# Side-chain swaps in a minibinder against a sigma-70 family factor

The target was a sigma-70 family RNA polymerase sigma factor from Planctomycetia, possibly one domain of the full protein. Sigma factors direct bacterial RNA polymerase to promoters.

Target sequence: MGPTCGDEQFVALVARHQLPLTAFLRTLLRAHADVDDVLQETNLVLWRKRAEYDIERPFATWACRIAQLQVLSLLKSRGQKTHVSLSEQLLEELADASRQQIEQADRRYEELRRCVQKLPASQQSLLRSRYQQNISVADLAQKHGRTPQALAMMLYRMRNLLKECVERALRVEVTG

The site was broad and mostly helical. It included nonpolar patches around target P20, F24 and C64 and around Y109, L112 and Y131, bordered by basic residues such as R26, R128 and R159.

The starting binder had 71 residues in three helices: MTKEELKEKAYYIFILLMIYADDDDEDQEQEEEIININHESSENITEDTLLFFYLSFVFRVAIREIRRRLR

Here is the predicted structure of the unmutated complex.
């Protein structure tokens, strides 16, 4: 592989990552039409800027930054007069916040692992069914003899307990 | 990393993504769709795929923090 990414190689790289990129945009945008629009713009910008892509670095990091900027561009173009303040300053604030969360992400991952291990085995099994095996809330509710609303509430309470556990651990720095 | 190790890490990252989901009037159908797309992406999980899941979590938290400060 040469020091630069060839056009056909780059197209394959972008194509291979369309589904992950869609998932990323779904976390940021509510409307399907907006996701479609931003994905199209993101793909055009990726192509236009392909010479800037460093093949030695993760495509995900570069592509997600471009997608993030396209999300903010969409929001800015829809801005009312109050959205004039959604400027380069806001974009820089988002980048700074993202860097801070990246620096703490491994800590959150490790603390979550510890927090999950403290749950009763039945609750750990429920999390595996829901988030690893992708069994829907409706199907899990049926298997457990509960209404979907009751199971959703159980999962909601478990997520809140885990969030509190992780955040408490992050506030207490471990010496060492 | 092995494929099993990548899937194990993805499992915890999906939980993180849901822990930091918006509690407001979020459409539960949208959250289900996000989970389904991520699981489809994990069928042939690679380190790049996992990094996309990780960045999704990171940016969700960052966006929520920015929205909170602008309120």
């Amino acid at each position: 592989m040469g020091p630069t990414c060839g056009d056909e190689q780059f197209v394959a790289l972008v194509a291979r990552h369309q589904l992950p990129l869609t998932a990323f945009l779904r976390t940021l945008l509510r409307a399907h039409a907006d996701v479609d629009d931003v994905l199209q713009e993101t793909n055009l910008v990726l192509w236009r800027k392909r010479a800037e892509y460093d093949i030695e670095r993760p495509f995900a990091t570069w592509a997600c930054r471009i997608a993030q900027l396209q999300v903010l561009s969409l929001l800015k173009s829809r801005g009312q007069k109050t959205h004039v303040s959604l400027s380069e300053q806001l974009l820089e604030e988002l980048a700074d916040a993202s860097r801070q969360q990246i620096e703490q992400a491994d800590r959150r991952y490790e603390e979550l692992r510890r927090c999950v291990q403290k749950l009763p085995a039945s609750q750990q099994s429920l999390l595996r069914s829901r988030y690893q095996q992708n069994i829907s809330v409706a199907d899990l509710a049926q298997k457990h003899g509960r209404t979907p609303q009751a199971l959703a509430m159980m999962l909601y309470r478990m997520r809140n307990l885990l969030k509190e556990c992780v955040e408490r651990a992050l506030r207490v720095e471990v010496t060492g | 990393m092995t494929k099993e190790e990548l899937k194990e890490k993805a499992y915890y990252i999906f939980i993180l993504l849901m822990i930091y989901a918006d509690d407001d009037d979020e459409d539960q159908e949208q959250e289900e769709e996000i989970i389904n797309i991520n699981h489809e992406s994990s069928e042939n999980i690679t380190e790049d795929t996992l990094l996309f899941f990780y960045l999704s979590f990171v940016f969700r938290v960052a966006i929520r923090e920015i929205r909170r400060r602008l309120r």

All structures and binding effects here were predictions from modelled interfaces, not measurements. Each variant was built on and compared with the best design so far, called the reference. Residues belong to the binder unless marked as the target's.

## Y12->E/F14->G/F52->W

In helix 1, Y12 lay against target Y109, L112, R113 and V116, while F14 grazed target Y131. In helix 3, F52 sat among target H17, P20, L21, A60 and C64. The swaps were predicted to weaken binding greatly. No reliable pose emerged, leaving lost packing, a glycine-loosened helix and tryptophan crowding all possible.

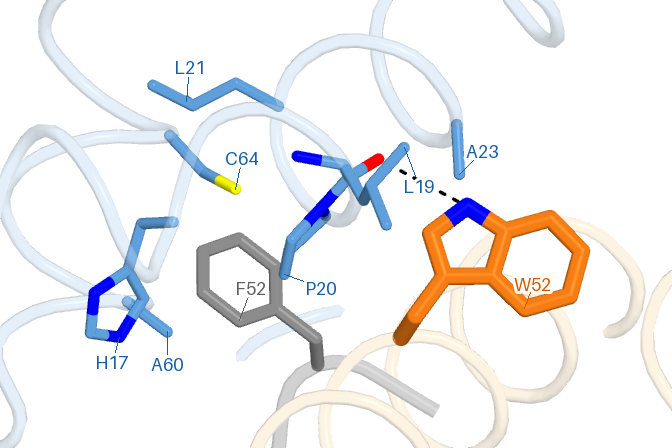
F52->W near target H17, P20 and C64, with the old side chain gray, the new one orange and target residues blue. The close-ups each come from a single predicted structure, whose polar contacts are dashed; the text counts only contacts that most of the models share.

## E40->N/S56->N

E40 in helix 2 brushed target L19, and S56 in helix 3 rested on target F24 and T27. This variant came out behind in the prediction. The binder shifted, N40 had no stable partner, and N56 only grazed target A23. A polar amide may have suited this largely nonpolar patch poorly.

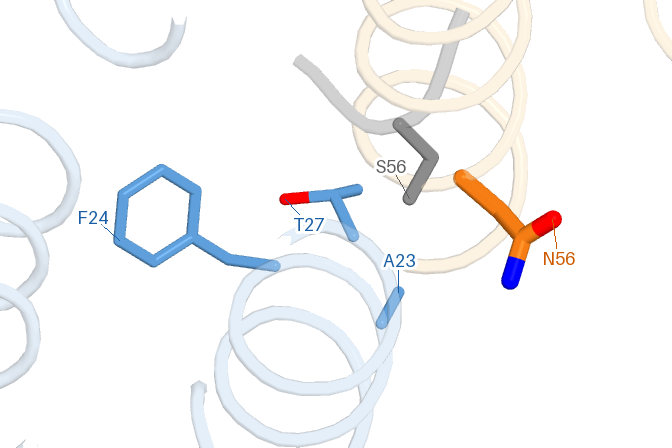
S56->N beside target A23, F24 and T27.

## H39->Y/S56->I

H39 in helix 2 hydrogen-bonded to the backbone of target Y131 and touched target Q132 and N134; S56 met target F24 and T27. Predicted binding was essentially unchanged, so the reference stayed. I56 covered target P20, A23 and F24, while Y39 lost the hydrogen bond. A gain and a loss may have cancelled.

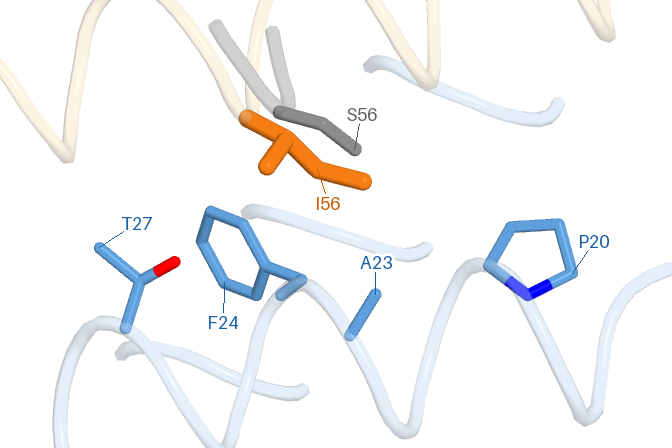
S56->I with target P20, A23, F24 and T27.

## Q30->E/H39->Y/F52->M

Q30 in helix 2 hydrogen-bonded to the backbone of target R26 and L29, H39 to that of target Y131, and F52 occupied the pocket around target P20. The calculation disfavored the combination. In a shifted pose, E30 lost steady contact, Y39 touched target N134, and M52 merely skimmed target P20. Flexible methionine probably replaced the ring poorly.

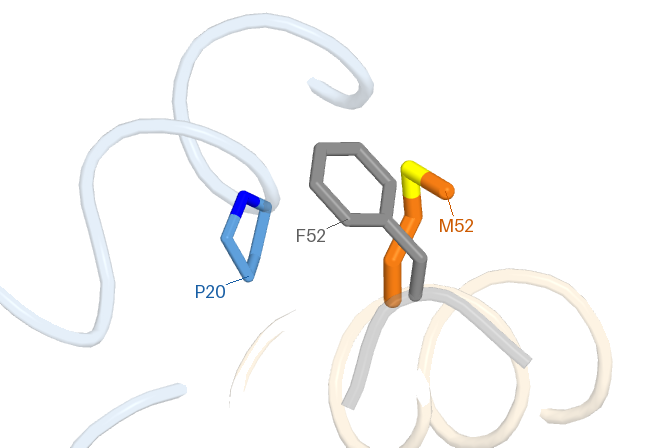
F52->M near target P20, with the old binder laid onto the new pose.

## M18->K/Q30->K/V58->P

M18 in helix 1 touched target Y131, Q30 bonded to the target backbone, and V58 in helix 3 met target S98, Q101 and I102. These swaps were expected to hurt. K18 approached the like charge of target R159, K30 touched target R26 without the hydrogen bonds, and P58 kept target Q101 and I102. Repulsion or a proline-strained helix could have contributed.

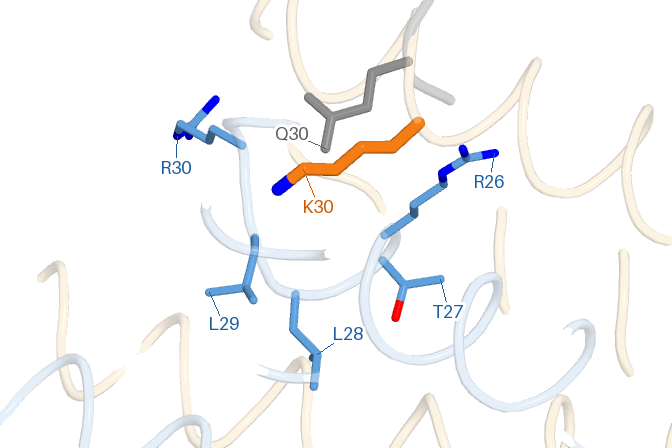
Q30->K beside target R26, L29 and R30.

## L16->Y/V58->Y/I63->Y

L16 in helix 1 nestled against target R108, Y109 and L112. In helix 3, V58 met target S98, Q101 and I102, and I63 brushed target L28. The variant fell far behind in the prediction. The binder moved: Y16 hydrogen-bonded to target R108, Y58 met target A105, and Y63 had no steady partner. The tyrosines may have been too bulky for the original fit.

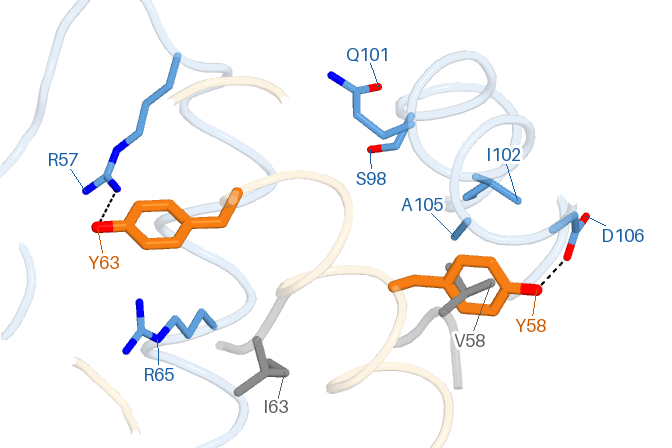
V58->Y/I63->Y with target S98, Q101, I102 and A105.

## K9->F/F57->D/F59->H

K9 in helix 1 touched target Y109. In helix 3, F57 lay on target A105 and R108, and F59 on target F24 and Q68. The calculation strongly disfavored this set. In an altered pose, F9 retained target Y109, D57 disengaged, and H59 hydrogen-bonded to target S98. Losing two hydrophobic rings from helix 3 was a likely cost.

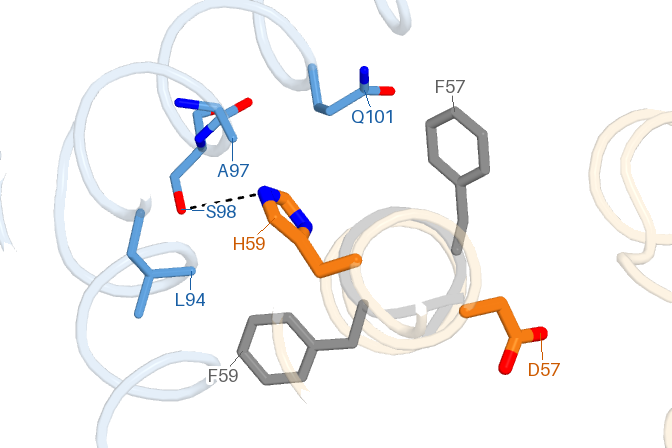
F57->D/F59->H near target L94, A97, S98 and Q101, with the old binder laid onto the new pose.

## M18->Y/Q30->E

M18 leaned on target Y131, and Q30 bonded to the backbone of target R26 and L29. The prediction was about level, and the reference stayed. Y18 kept target Y131, while E30 only grazed target R26. Both Q30->E and H39->Y had now appeared in neutral variants, pointing tentatively to F52->M in their earlier combination.

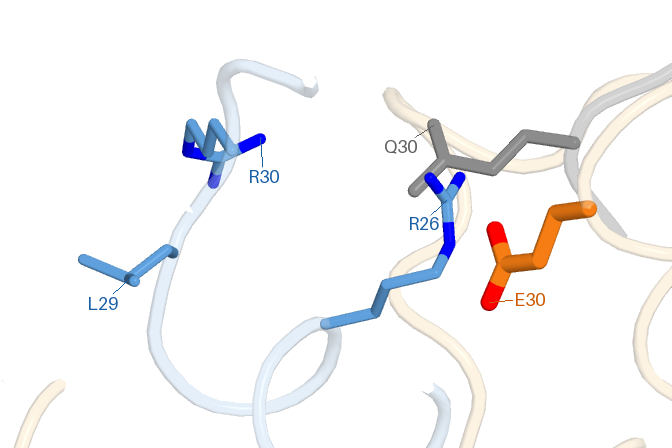
Q30->E near target R26, L29 and R30.

## S42->L/L55->F

S42 in helix 2 had no stable target partner, and L55 in helix 3 touched target C64. The pair was predicted to strengthen binding greatly and became the reference. F55 reached target F24, T61, C64 and I102, while E40 and S41 settled against target L19. Fuller packing may have helped, but so might L42, which made no steady contact yet favors a helix more than serine does.

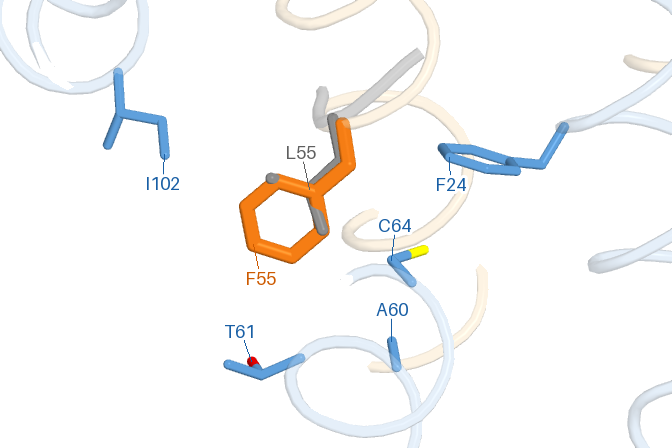
L55->F among target F24, A60, T61, C64 and I102.

## R60->F/I63->V

In helix 3, R60 skimmed target T27 and L28, and I63 rested on target L28 and L75. The swaps were expected to hurt considerably. F60 found no steady partner, V63 only brushed target L94, and Y20 lost target R108. Trading a charged residue for an unpartnered hydrophobic ring may have been costly.

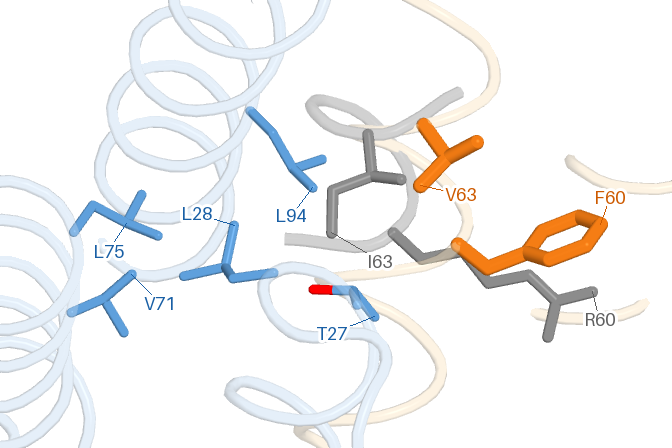
R60->F/I63->V with target T27, L28, L75 and L94.

## F55->L/R60->F/I63->V

F55 contacted target F24, T61, C64 and I102, while R60 and I63 lay by target L28. This variant came out far behind in the prediction. L55 kept only target T61 and C64, F60 grazed target T27, and V63 touched target L28. The shared R60->F/I63->V pair thus looked unfavorable with either residue at 55.

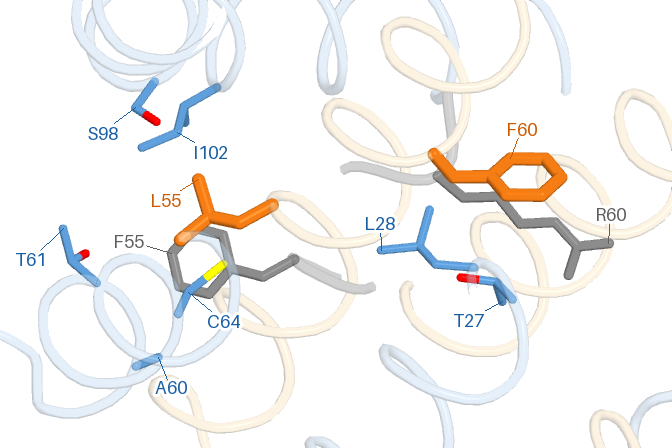
F55->L/R60->F near target T27, T61, C64 and I102.

## I15->W/E26->A/I34->G

I15 in helix 1 fitted among target L112, L127 and Y131. In helix 2, E26 brushed target Y156 and I34 touched target T27. Binding was predicted to weaken sharply. The binder could not be placed reliably, so tryptophan crowding and helix destabilization by glycine remained conjectures.

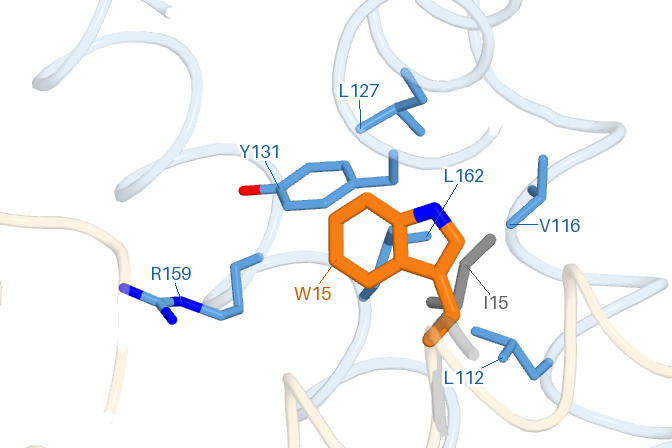
I15->W among target L112, L127, Y131 and L162.

## Y11->S/S56->A

Y11 in helix 1 spread across target L127, R128, Y131 and Q132; S56 met target F24 and T27. The calculation disfavored the pair. S11 retained only target Y131 and Q132, A56 kept target F24, and E8 lost its salt bridge to target R128. Serine was probably too small to replace the ring.

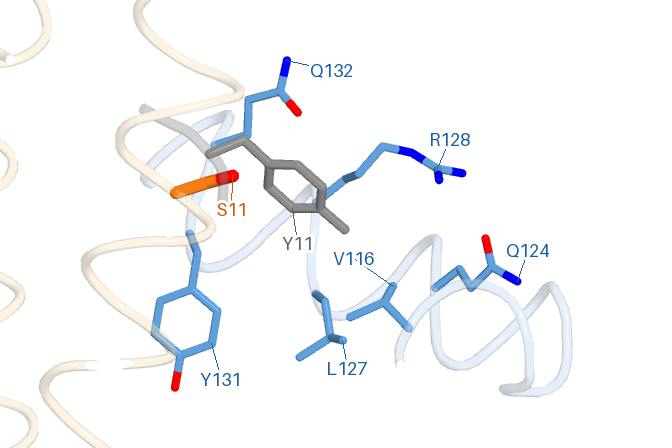
Y11->S beside target L127, R128, Y131 and Q132.

## M18->S/E32->D/I35->V

M18 touched target Y131. In helix 2, E32 formed a salt bridge with target R130, and I35 lay against target R130 and Y131. The swaps were predicted to weaken binding. The pose moved, and although S18 hydrogen-bonded to target Y131 and R159, D32 lost the bridge and V35 scarcely reached target R130. Side-chain length seemed to matter even with charge preserved.

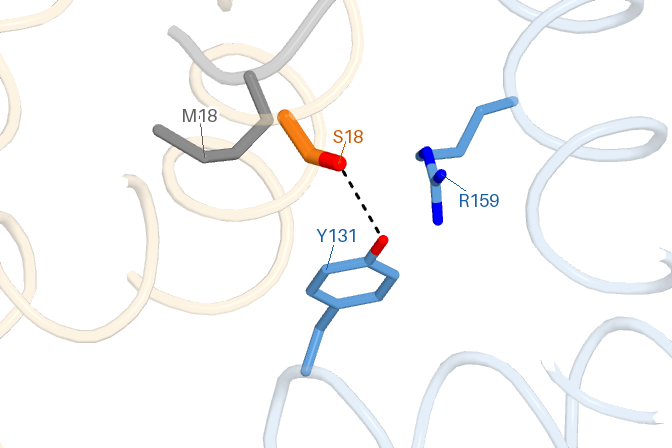
M18->S with target Y131 and R159.

## K9->A/E40->S

K9 lay along target Y109, and E40 along target L19. The variant came out behind in the prediction. A9 and S40 only grazed those partners. Long charged side chains also offer nonpolar stems for packing, and that may have been the loss here.

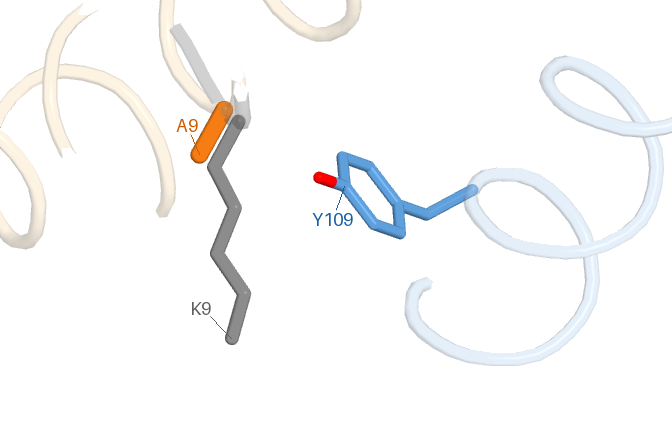
K9->A beside target Y109.

## E31->A/F55->L/I63->V

E31 in helix 2 formed a salt bridge with target R159, F55 sat against target F24, T61, C64 and I102, and I63 met target L28 and L75. The calculation favored this variant, which became the reference. A31 gave up the bridge, L55 kept the ring's partners and added target A60, and V63 met target L90. T49 also gained a hydrogen bond to target H17.

Alanine's helix preference may have helped, though no swap was isolated. Since F55->L/I63->V had fared badly alongside R60->F, suspicion for that loss fell on F60.

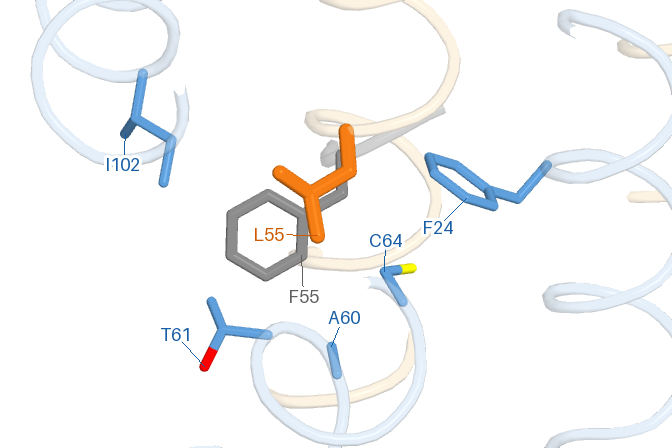
F55->L among target F24, A60, T61, C64 and I102.

## Y12->F/I19->V/I37->R

In helix 1, Y12 contacted target Y109, L112, R113 and V116, and I19 met target R159, L162 and K163. I37 in helix 2 rested on target L19 and A23. The set was expected to hurt greatly. In a shifted pose, F12 kept the same partners, V19 lost target L162, and R37 approached target R26. Charge repulsion and reduced packing seemed likelier causes than the missing hydroxyl.

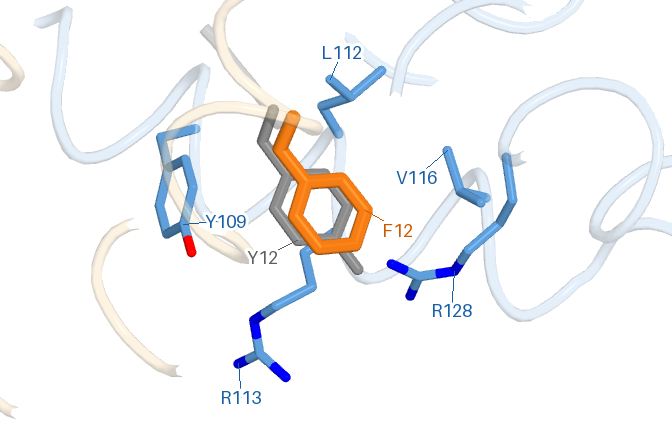
Y12->F with target Y109, L112, R113 and V116.

## The final design: E31->A/S42->L/I63->V

The best design came from S42->L/L55->F followed by E31->A/F55->L/I63->V, which returned position 55 to leucine.

Final sequence: MTKEELKEKAYYIFILLMIYADDDDEDQEQAEEIININHESLENITEDTLLFFYLSFVFRVAVREIRRRLR

It came out far ahead of the start in the prediction, with a confidently modelled interface. Neither A31 nor L42 steadily touched the target, so direct contacts did not fully explain the gain.

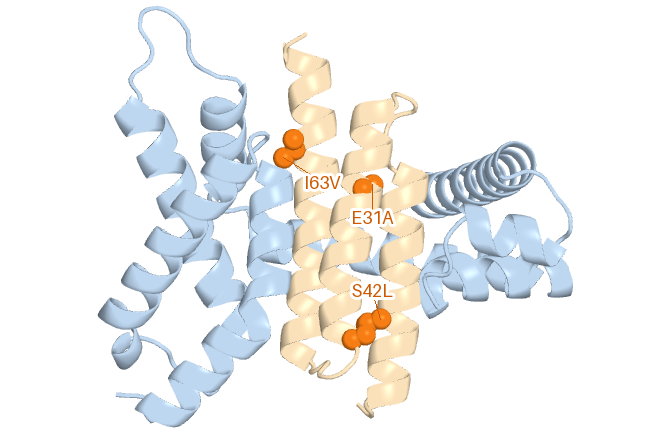
The final complex, with the target pale blue, the binder pale orange and the E31->A/S42->L/I63->V side chains as orange spheres.

## What this target wants

The predictions favored two hydrophobic faces, although grouped swaps made each position's role an inference. On helix 1, aromatic Y11 and Y12 and aliphatic I15, L16 and I19 covered the region around target L112, Y131 and L162. On helix 3, F52, F59 and leucine or phenylalanine at 55 covered the region around target F24 and C64, with F57 against target A105. Helix 2 added nonpolar I37 and long side chains such as E40 near target L19. Helix-friendly residues at 31 and 42 accompanied the predicted gains.

The calculations disfavored variants that shrank the aromatic anchors or made them polar, put larger rings at 15, 16, 52 or 58, or shortened the side chains at 32 and 35. They also argued against glycine or proline within helices, phenylalanine at 60, and positive charges at 18 or 37, close to the target's arginines.